# Reading a two-helix minibinder against a bacterial ester cyclase, edit by edit

The target is an ester cyclase from bacteria.

Target sequence: MTTIATEERISWQRATIEEHIRQENAKDWKKVYDTFLRDERAFYDVVPMNARYEGIRGVQDFYEMLALALPDFIITVTGEYDLPGYSWREVTLVGTHQGEFAGIAPRGRPVRFEGVVLYIFSGQEPGKIIAERAYWDNDSIFRQMKGETDAPRGGVGLTDREPIRAAIA

Starting design: SEAEDVGRRGRKLHSTMKQSADKVLAEYGGEEREPLKAHFAPILQIMDERIKAAVAEVEEEERRRAQ

Backbone model:
Amino acid sequence: MTTIATEERISWQRATIEEHIRQENAKDWKKVYDTFLRDERAFYDVVPMNARYEGIRGVQDFYEMLALALPDFIITVTGEYDLPGYSWREVTLVGTHQGEFAGIAPRGRPVRFEGVVLYIFSGQEPGKIIAERAYWDNDSIFRQMKGETDAPRGGVGLTDREPIRAAIA
Amino acid sequence: SEAEDVGRRGRKLHSTMKQSADKVLAEYGGEEREPLKAHFAPILQIMDERIKAAVAEVEEEERRRAQ
Repeated sequence: MTTIATEERISWQRATIEEHIRQENAKDWKKVYDTFLRDERAFYDVVPMNARYEGIRGVQDFYEMLALALPDFIITVTGEYDLPGYSWREVTLVGTHQGEFAGIAPRGRPVRFEGVVLYIFSGQEPGKIIAERAYWDNDSIFRQMKGETDAPRGGVGLTDREPIRAAIA
Repeated sequence: SEAEDVGRRGRKLHSTMKQSADKVLAEYGGEEREPLKAHFAPILQIMDERIKAAVAEVEEEERRRAQ
């Protein structure tokens, strides 16, 4: 029973994240927010910026900022790692800097960066995201946006192959 | 160089995954921490191998262009 219940939780987590990312790429923000638990404990934590967006309103504020800054962004999953209640996704994000980001005015430059997103799932509704923590390299992103370096031509993942997948029982 | 950049970005990604995982593992606490950490070890090893392969691929491409 415990093994079966664990597999069901991880299956729900994966399905939710797949929908969440698919809708992020589709820019269907209402469907993105539907993957979150509507709870005041929800948050989006941009760890490298020391910026935490509290509540479902805060989560929406984060995505509104991101959508203005990088309106054409595409996220590709290059690694998947799951345990009950927590899912990590290794991702690559590409886009065009077309709105203010962290005080940096847009110069229309392409950006490409890798990151890790931790998805934290509700114990009350196991298939709903209650929080995200995003980890990326600020220095790399900011230098690309400011024109100090070009966006990398390639990633560090196996993006032309199946994503790495692992589950911890 | 491009190979150095891929290596740097890959090592950052690896350390970031470890940092995030360690934080969550600390929340499990006690005697369960080491067994759970062992579940992450294969993932971190796979990431390390992938980074090395990506660097080697770029180094090979740079070598071909220099000929």

Everything below, structures and outcomes alike, was computed; nothing here was measured in an assay.

## The middle of helix 2, and position 14 on helix 1

The first design carried two edits on the binder's helix 2, I to W at position 46 and R to V at position 50. It was predicted to bind much more weakly than the starting design, which stayed the reference. In the reference, I46 rested against the target's I164, and R50 lay against L158 and I164. The modelled complex for the variant was too uncertain to show what the new side chains touched. Tryptophan is far bulkier than isoleucine, and valine is shorter than arginine and has no charge, so either swap could plausibly have upset this area. The pair was made together, so the blame can't be divided.

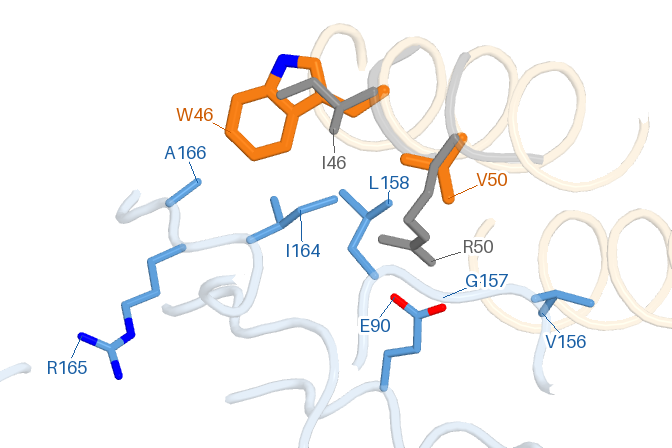
Binder edits I46W and R50V, with the variant laid onto the earlier design's pose, near target residues E90, V156, G157, L158, I164, R165 and A166 (old side chains gray, new ones orange, target residues blue). In every panel, a dashed line is a polar contact in that particular model; the text follows the consensus of the predictions, so the two can differ.

The next design had a single edit, H to K at position 14 on helix 1. Predicted affinity increased, and K14 was carried forward into the reference. Neither the old histidine nor the new lysine had a steady contact with the target. The only change elsewhere was a small loss, as the binder's R9 no longer touched the target's V156. The contacts therefore don't explain this gain.

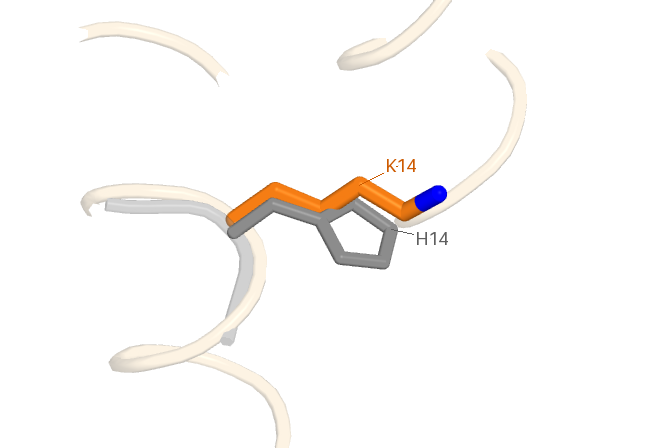
Binder edit H14K, where no target residue is close enough to be drawn.

The third design changed F to S at position 40 on helix 2. The edit was computed to be strongly unfavorable, and the reference was kept. F40 had been lying against the target's L83 and W88, a leucine and a tryptophan. The model gave no reliable placement for S40, so its new contacts can't be read. A likely reason for the loss is that serine is small and polar, and offers little nonpolar surface to those two neighbors.

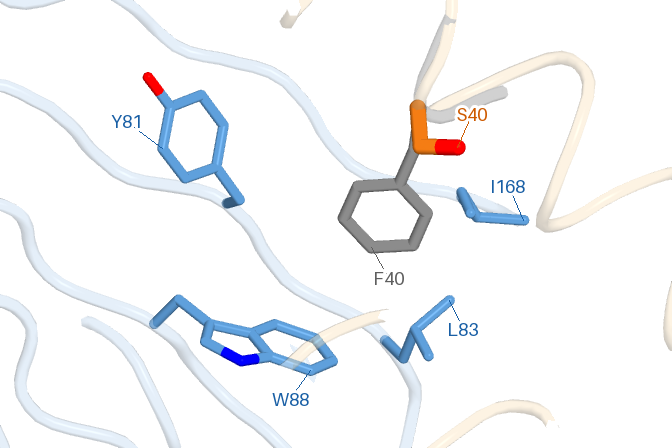
Binder edit F40S, with the variant laid onto the earlier design's pose, near target residues Y81, L83, W88 and I168.

## Helix 1 along V116, Y135 and W136

The next design replaced T with L at position 16 on helix 1. This was predicted to boost binding, and L16 joined the reference. T16 had touched the target's V116 and Y135; L16 kept Y135 and reached W136 in place of V116. Nearby, the binder's R9, Q19 and K23 gained contacts with E114, Q19's neighbor Y135, and R133 respectively. Leucine is larger and less polar than threonine, which probably suits a spot beside two aromatic side chains.

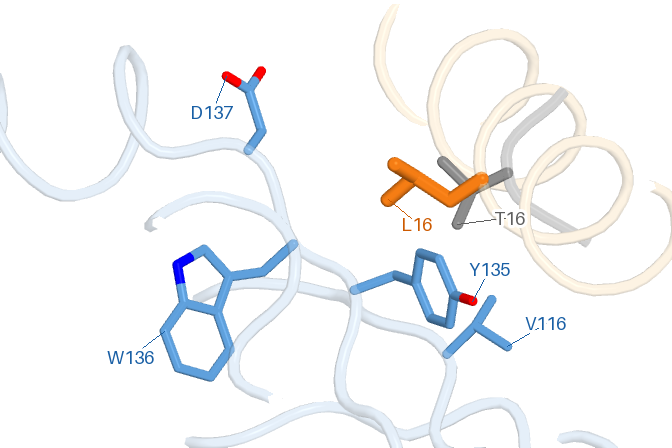
Binder edit T16L, near target residues V116, Y135, W136 and D137.

Two edits came next: L to F at position 13 on helix 1, and Y to Q at position 28 in the loop between the helices. Together they were expected to reduce affinity, so the reference did not change. L13 had sat against E90, E114, G115 and V116. F13 kept the first three, lost V116 and reached G157 and L158. Y28 had rested on the target's Y86, and Q28 made only marginal contact there.

Some contacts were gained elsewhere, including a salt bridge from the binder's K12 to D137, while R9 lost P152 and M17 lost Y81. Glutamine lacks tyrosine's aromatic ring, which may have weakened the contact with Y86, but nothing here separates the effect of one edit from the other.

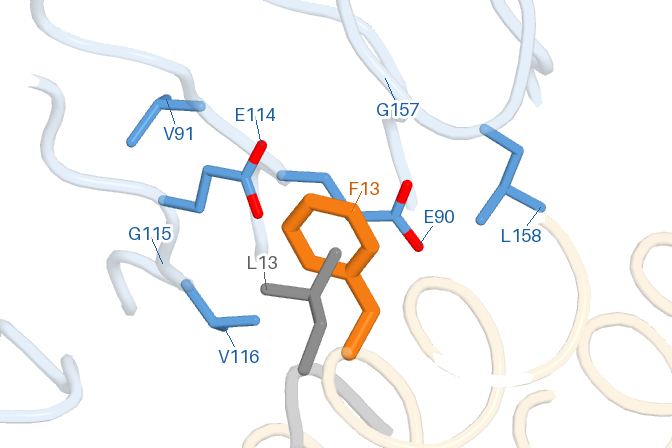
Binder edit L13F, near target residues E90, V91, E114, G115, V116, G157 and L158.

## Positions 39 and 40, and the helix 1 face opposite

Position 40 came up again, this time with F to I. Predicted affinity was essentially unchanged, and the reference kept its phenylalanine. F40 had touched L83 and W88, whereas I40 held on to W88 only. The binder's I43, close by on helix 2, picked up a contact with W88. Unlike serine, isoleucine is still a sizable nonpolar side chain, which probably explains why this swap was tolerated.

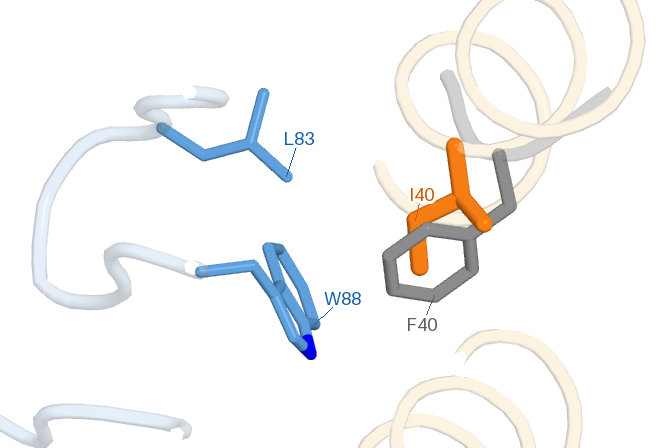
Binder edit F40I, near target residues L83 and W88.

The following design made four edits at once: K to N at position 12, M to R at position 17 and Q to L at position 19, all on helix 1, plus A to I at position 53 on helix 2. It was predicted to bind much more weakly, and the reference stood. In the reference, K12 lay by D137, M17 against Y81, W88 and V116, and Q19 against Y135, while A53 only grazed R161. The variant's interface was not modelled reliably enough to describe. Putting a charged arginine where methionine had met mostly nonpolar neighbors is one plausible culprit, but with four edits together it remains a guess.

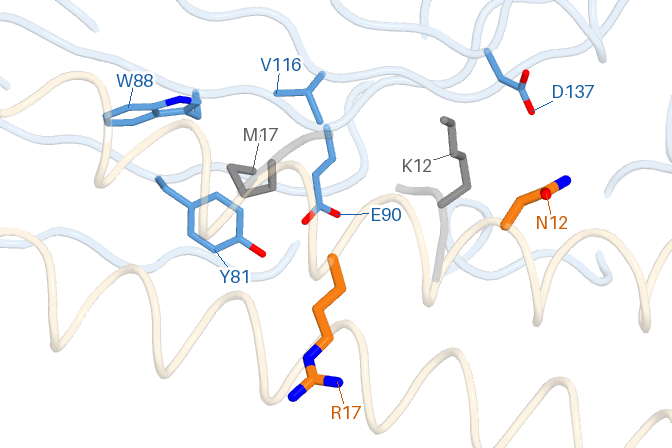
Binder edits K12N and M17R, with the variant laid onto the earlier design's pose, near target residues Y81, W88, E90, V116 and D137.

The next design paired H to F at position 39 with I to M at position 51, both on helix 2. Binding was predicted to be tighter, and both edits were carried forward. H39 had touched only I168 on the target. F39 met Y81, L83, W88, A166 and I168. At position 51, isoleucine had no steady contact and methionine had only a marginal one with V156. The binder's L13 lost its contact with E90. Phenylalanine's nonpolar ring probably suits this largely nonpolar patch better than histidine does, although the two edits were not tested apart.

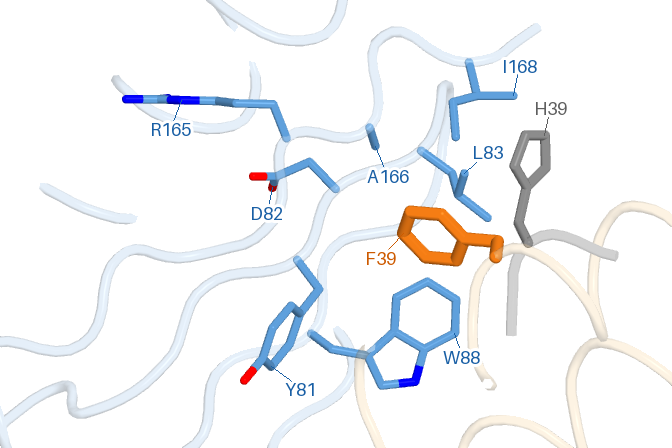
Binder edit H39F, near target residues Y81, D82, L83, W88, R165, A166 and I168.

## Arginine 50 and the ends of the interface

Position 50 then changed alone, from R to F. The edit was predicted to diminish binding severely, so the reference kept its arginine. By this stage R50 was modelled with a salt bridge to the target's E90, hydrogen bonds to Y81 and to the backbone of T78, and contact with R161. F50 had no steady contact with the target, and the binder settled into a different pose. Phenylalanine has no charge and cannot form those polar contacts, which is the likely reason for the loss.

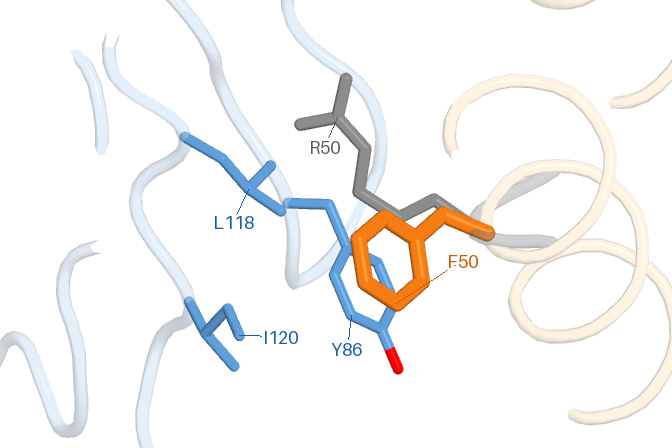
Binder edit R50F, with the old binder laid onto the new pose, near target residues Y86, L118 and I120.

A single edit on helix 1, K to A at position 12, came next. It was predicted to leave affinity about where it was, and the reference was unchanged. K12 had been in contact with D137; A12 had no steady contact at all, and the modelled pose was different. Since alanine's short, uncharged side chain gave up the contact at no clear predicted cost, the lysine does not appear to be essential.

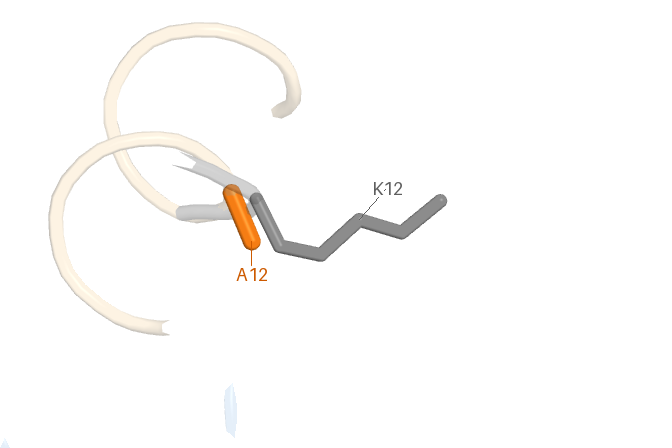
Binder edit K12A, with the old binder laid onto the new pose, where no target residue is close enough to be drawn.

The next design changed F to Y at position 40. It was computed to be unfavorable, and F40 remained in the reference. There, F40 was resting on W88. Y40 had no steady contact with the target, and the binder's M17 lost its contact with E90. Tyrosine is close to phenylalanine in shape but adds a polar hydroxyl group, which may be poorly suited to this spot.

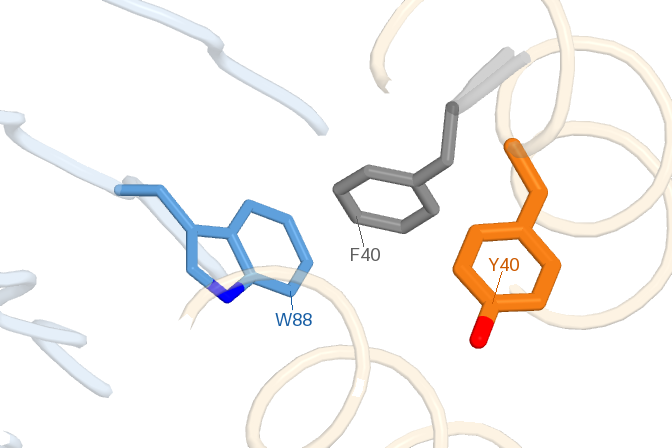
Binder edit F40Y, near target residue W88.

Four edits followed together: Q to L at position 19 and V to L at position 24 on helix 1, with R to L at position 50 and R to M at position 65 on helix 2. Predicted affinity decreased sharply, and none was kept. L19 still touched Y135, and L24 still touched Y86 and W88, just as the original residues had. L50, however, lost the whole set of contacts R50 had made with T78, Y81, E90 and R161.

M65 removed a positive charge that had sat near the target's R153, yet the binder's E2 also lost its salt bridge to R153. F39 lost A166, and the pose shifted. The loss of the polar contacts at position 50 is a reasonable suspect, given what phenylalanine did there alone, but this design doesn't isolate it.

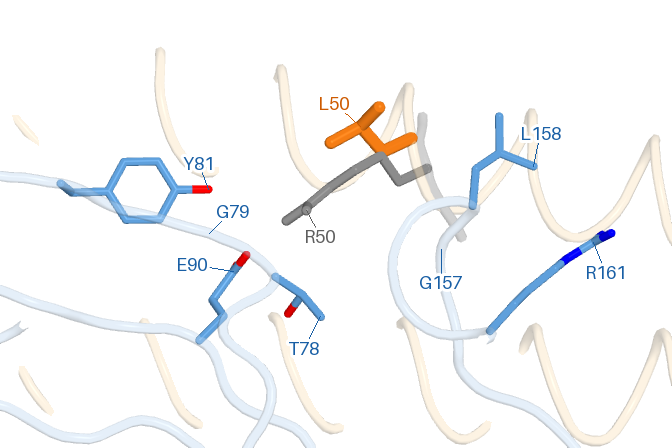
Binder edit R50L, near target residues T78, G79, Y81, E90, G157, L158 and R161.

## Helix 1 at W88, and the outer side of helix 2

The next design changed A to Y at position 21 on helix 1. Predicted binding was about the same, so the reference stayed put. A21 had only grazed the target's W88, while Y21 made a fuller contact with it. The larger aromatic side chain thus added contact without any clear predicted benefit, and the contacts don't say why.

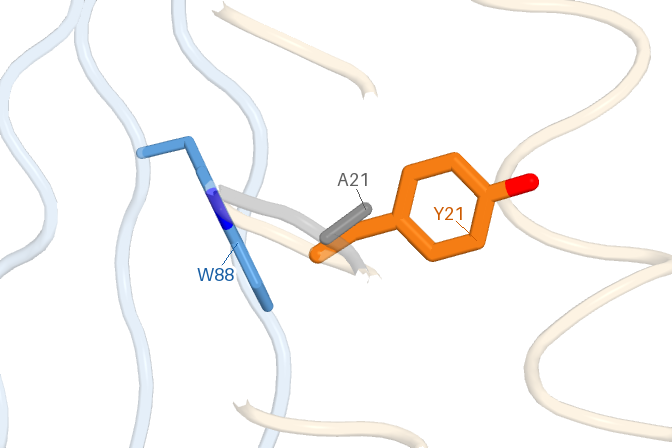
Binder edit A21Y, near target residue W88.

Two helix 2 edits were then combined, I to L at position 46 and A to Y at position 54. The pair was expected to reduce affinity, and the reference was retained. I46 had touched I164, and L46 touched L158 instead. A54 had lain against V156, while Y54 ended up beside D139 and R143 in a different pose. Tyrosine is much larger than alanine, so crowding at position 54 may have contributed, but the leucine could also have played a part.

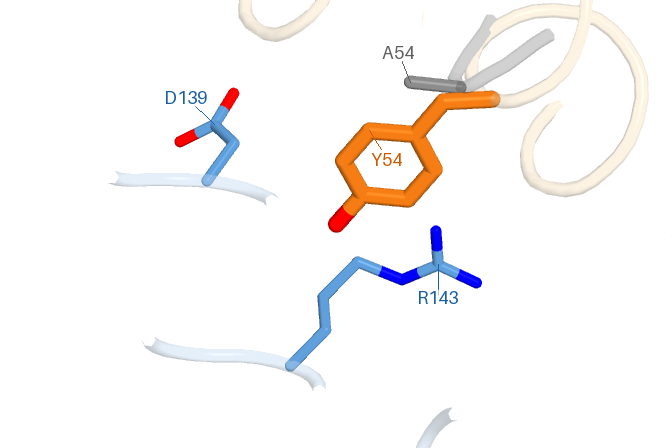
Binder edit A54Y, with the old binder laid onto the new pose, near target residues D139 and R143.

The next design made four edits on helix 2: L to V at position 36, A to E at position 38, P to Q at position 42, and M to I at position 51. Predicted affinity increased, and all four entered the reference, returning position 51 to its original isoleucine. None of them made a strong contact with the target. V36 grazed L83 and I168, I51 grazed L158 where M51 had grazed V156, and E38 and Q42 had no steady contact, like the residues they replaced.

Elsewhere, L13 gained V116, F39 gained D82 and F40 regained L83, while V6 lost V156 and Y28 lost Y86. These shifts don't show which edit helped, or why.

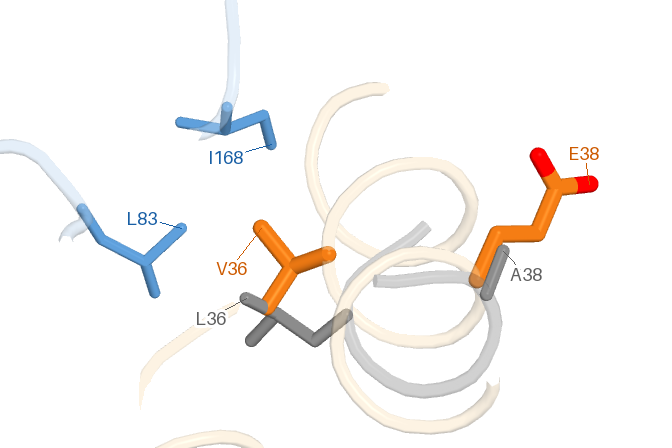
Binder edits L36V and A38E, near target residues L83 and I168.

## Back to the 39–40 pair beside Y81, L83 and W88

The following design combined K to E at position 12 with F to L at position 40. It was predicted to bind about as tightly as the reference, which was not replaced. K12 had touched D137; E12 still did, but now with two negative charges close together. F40 had touched L83 and W88, and L40 kept only W88.

The binder's Y28, I43 and I46 gained contacts with Y86, W88 and Y81, while M17 lost E90 and E57 lost its salt bridge to R161. Leucine, like isoleucine earlier, is nonpolar and fairly large, which fits its being tolerated here.

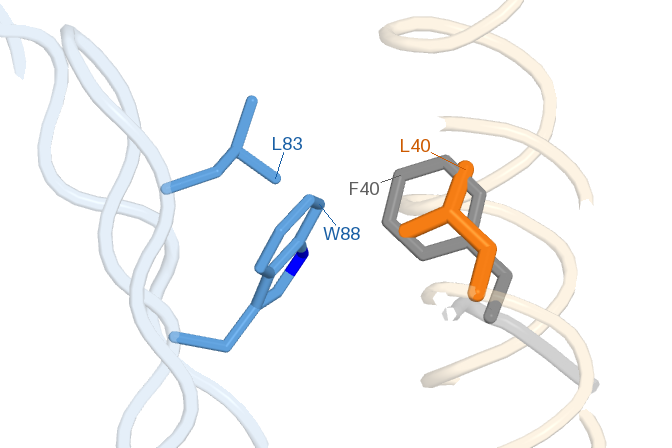
Binder edit F40L, near target residues L83 and W88.

Next came F to Y at position 39, I to M at position 43, R to Q at position 50 and E to V at position 57, all on helix 2. Predicted affinity barely moved, and the reference was kept. Y39 held most of the contacts F39 had made, swapped A167 for I164, and added a hydrogen bond to the backbone of D82. M43 stayed on Y81, as I43 had.

Q50 lost the salt bridge to E90 and the backbone hydrogen bonds to T78 and L158, but still touched L158. V57 lost the salt bridge to R161. Whether gains offset losses, or each change mattered little, can't be told from the combination.

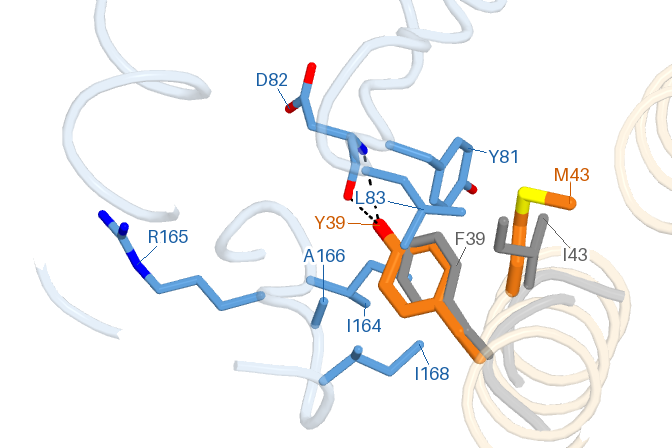
Binder edits F39Y and I43M, near target residues Y81, D82, L83, I164, R165, A166 and I168.

The next design changed F to Q at position 39, on its own. It was predicted to bind more weakly, and F39 stayed. The phenylalanine had touched Y81, D82, L83, A166, A167 and I168, and Q39 kept only Y81. R9 gained V156, but L13 lost V116, F40 lost L83 and M47 lost E90. Glutamine is polar and has no ring, so it probably makes a poor substitute against this mostly nonpolar patch.

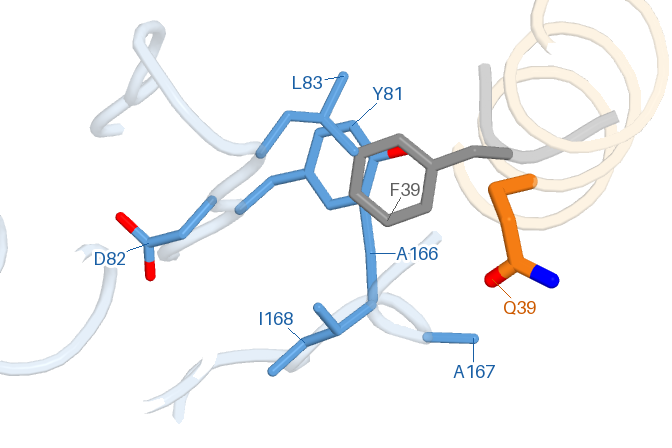
Binder edit F39Q, near target residues Y81, D82, L83, A166, A167 and I168.

## The best design and what this target wants

That was the last edit, and the best design overall was the reference that had taken in V36, E38, Q42 and I51. It differs from the start by H14K, T16L, L36V, A38E, H39F and P42Q, and is predicted to bind far more tightly than the starting design.

Final design: SEAEDVGRRGRKLKSLMKQSADKVLAEYGGEEREPVKEFFAQILQIMDERIKAAVAEVEEEERRRAQ

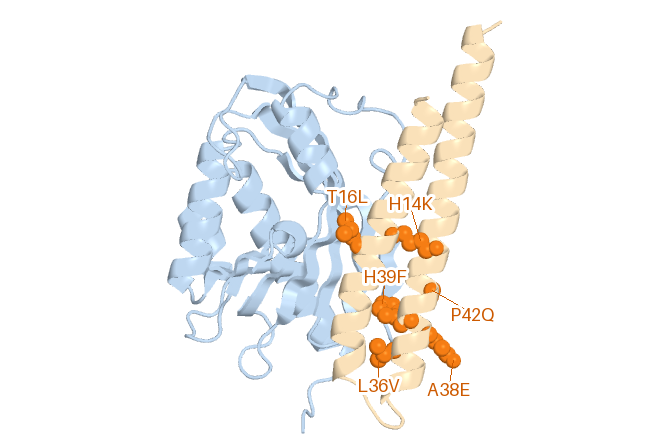
The whole final complex, with the target in pale blue, the binder in pale orange, and the side chains that differ from the start as orange spheres.

The predictions favor a nonpolar core on helix 2, where positions 39 and 40 meet the target's Y81, L83, W88, A166 and I168. Position 39 favors a large aromatic side chain. Phenylalanine was in the best design, tyrosine was tolerated alongside other edits, and glutamine alone was unfavorable. Position 40 favors a sizable nonpolar side chain. Isoleucine was about as good as phenylalanine, and leucine was too when paired with K12E, whereas serine and tyrosine were both predicted to cost affinity.

At position 50, near E90, T78 and L158, arginine is the safest choice. Phenylalanine alone was strongly unfavorable, and the designs carrying valine or leucine there also fared badly, though with other edits present. Glutamine was tolerated in a combination, so a polar side chain may be enough, and the salt bridge to E90 may not be strictly required.

On helix 1, position 16 favors leucine over threonine beside Y135 and W136. Position 12, near D137, looks permissive, since alanine alone and glutamate in a pair changed little. Filling position 21 with tyrosine against W88 brought no clear gain.

Other lessons are less certain. Designs that changed positions 13 and 28, 17 and 19, or 46 and 54 were predicted to be weaker, but always in combinations, so keeping the original residues there is caution rather than proof. The gains that came with K14, and with the group at positions 36, 38, 42 and 51, are a reminder that predicted improvement can arrive without a visible new contact from the edited residue. Overall, the predictions favor keeping nonpolar bulk against the Y81, L83 and W88 patch, keeping a polar side chain at position 50, and avoiding small or polar replacements at position 40.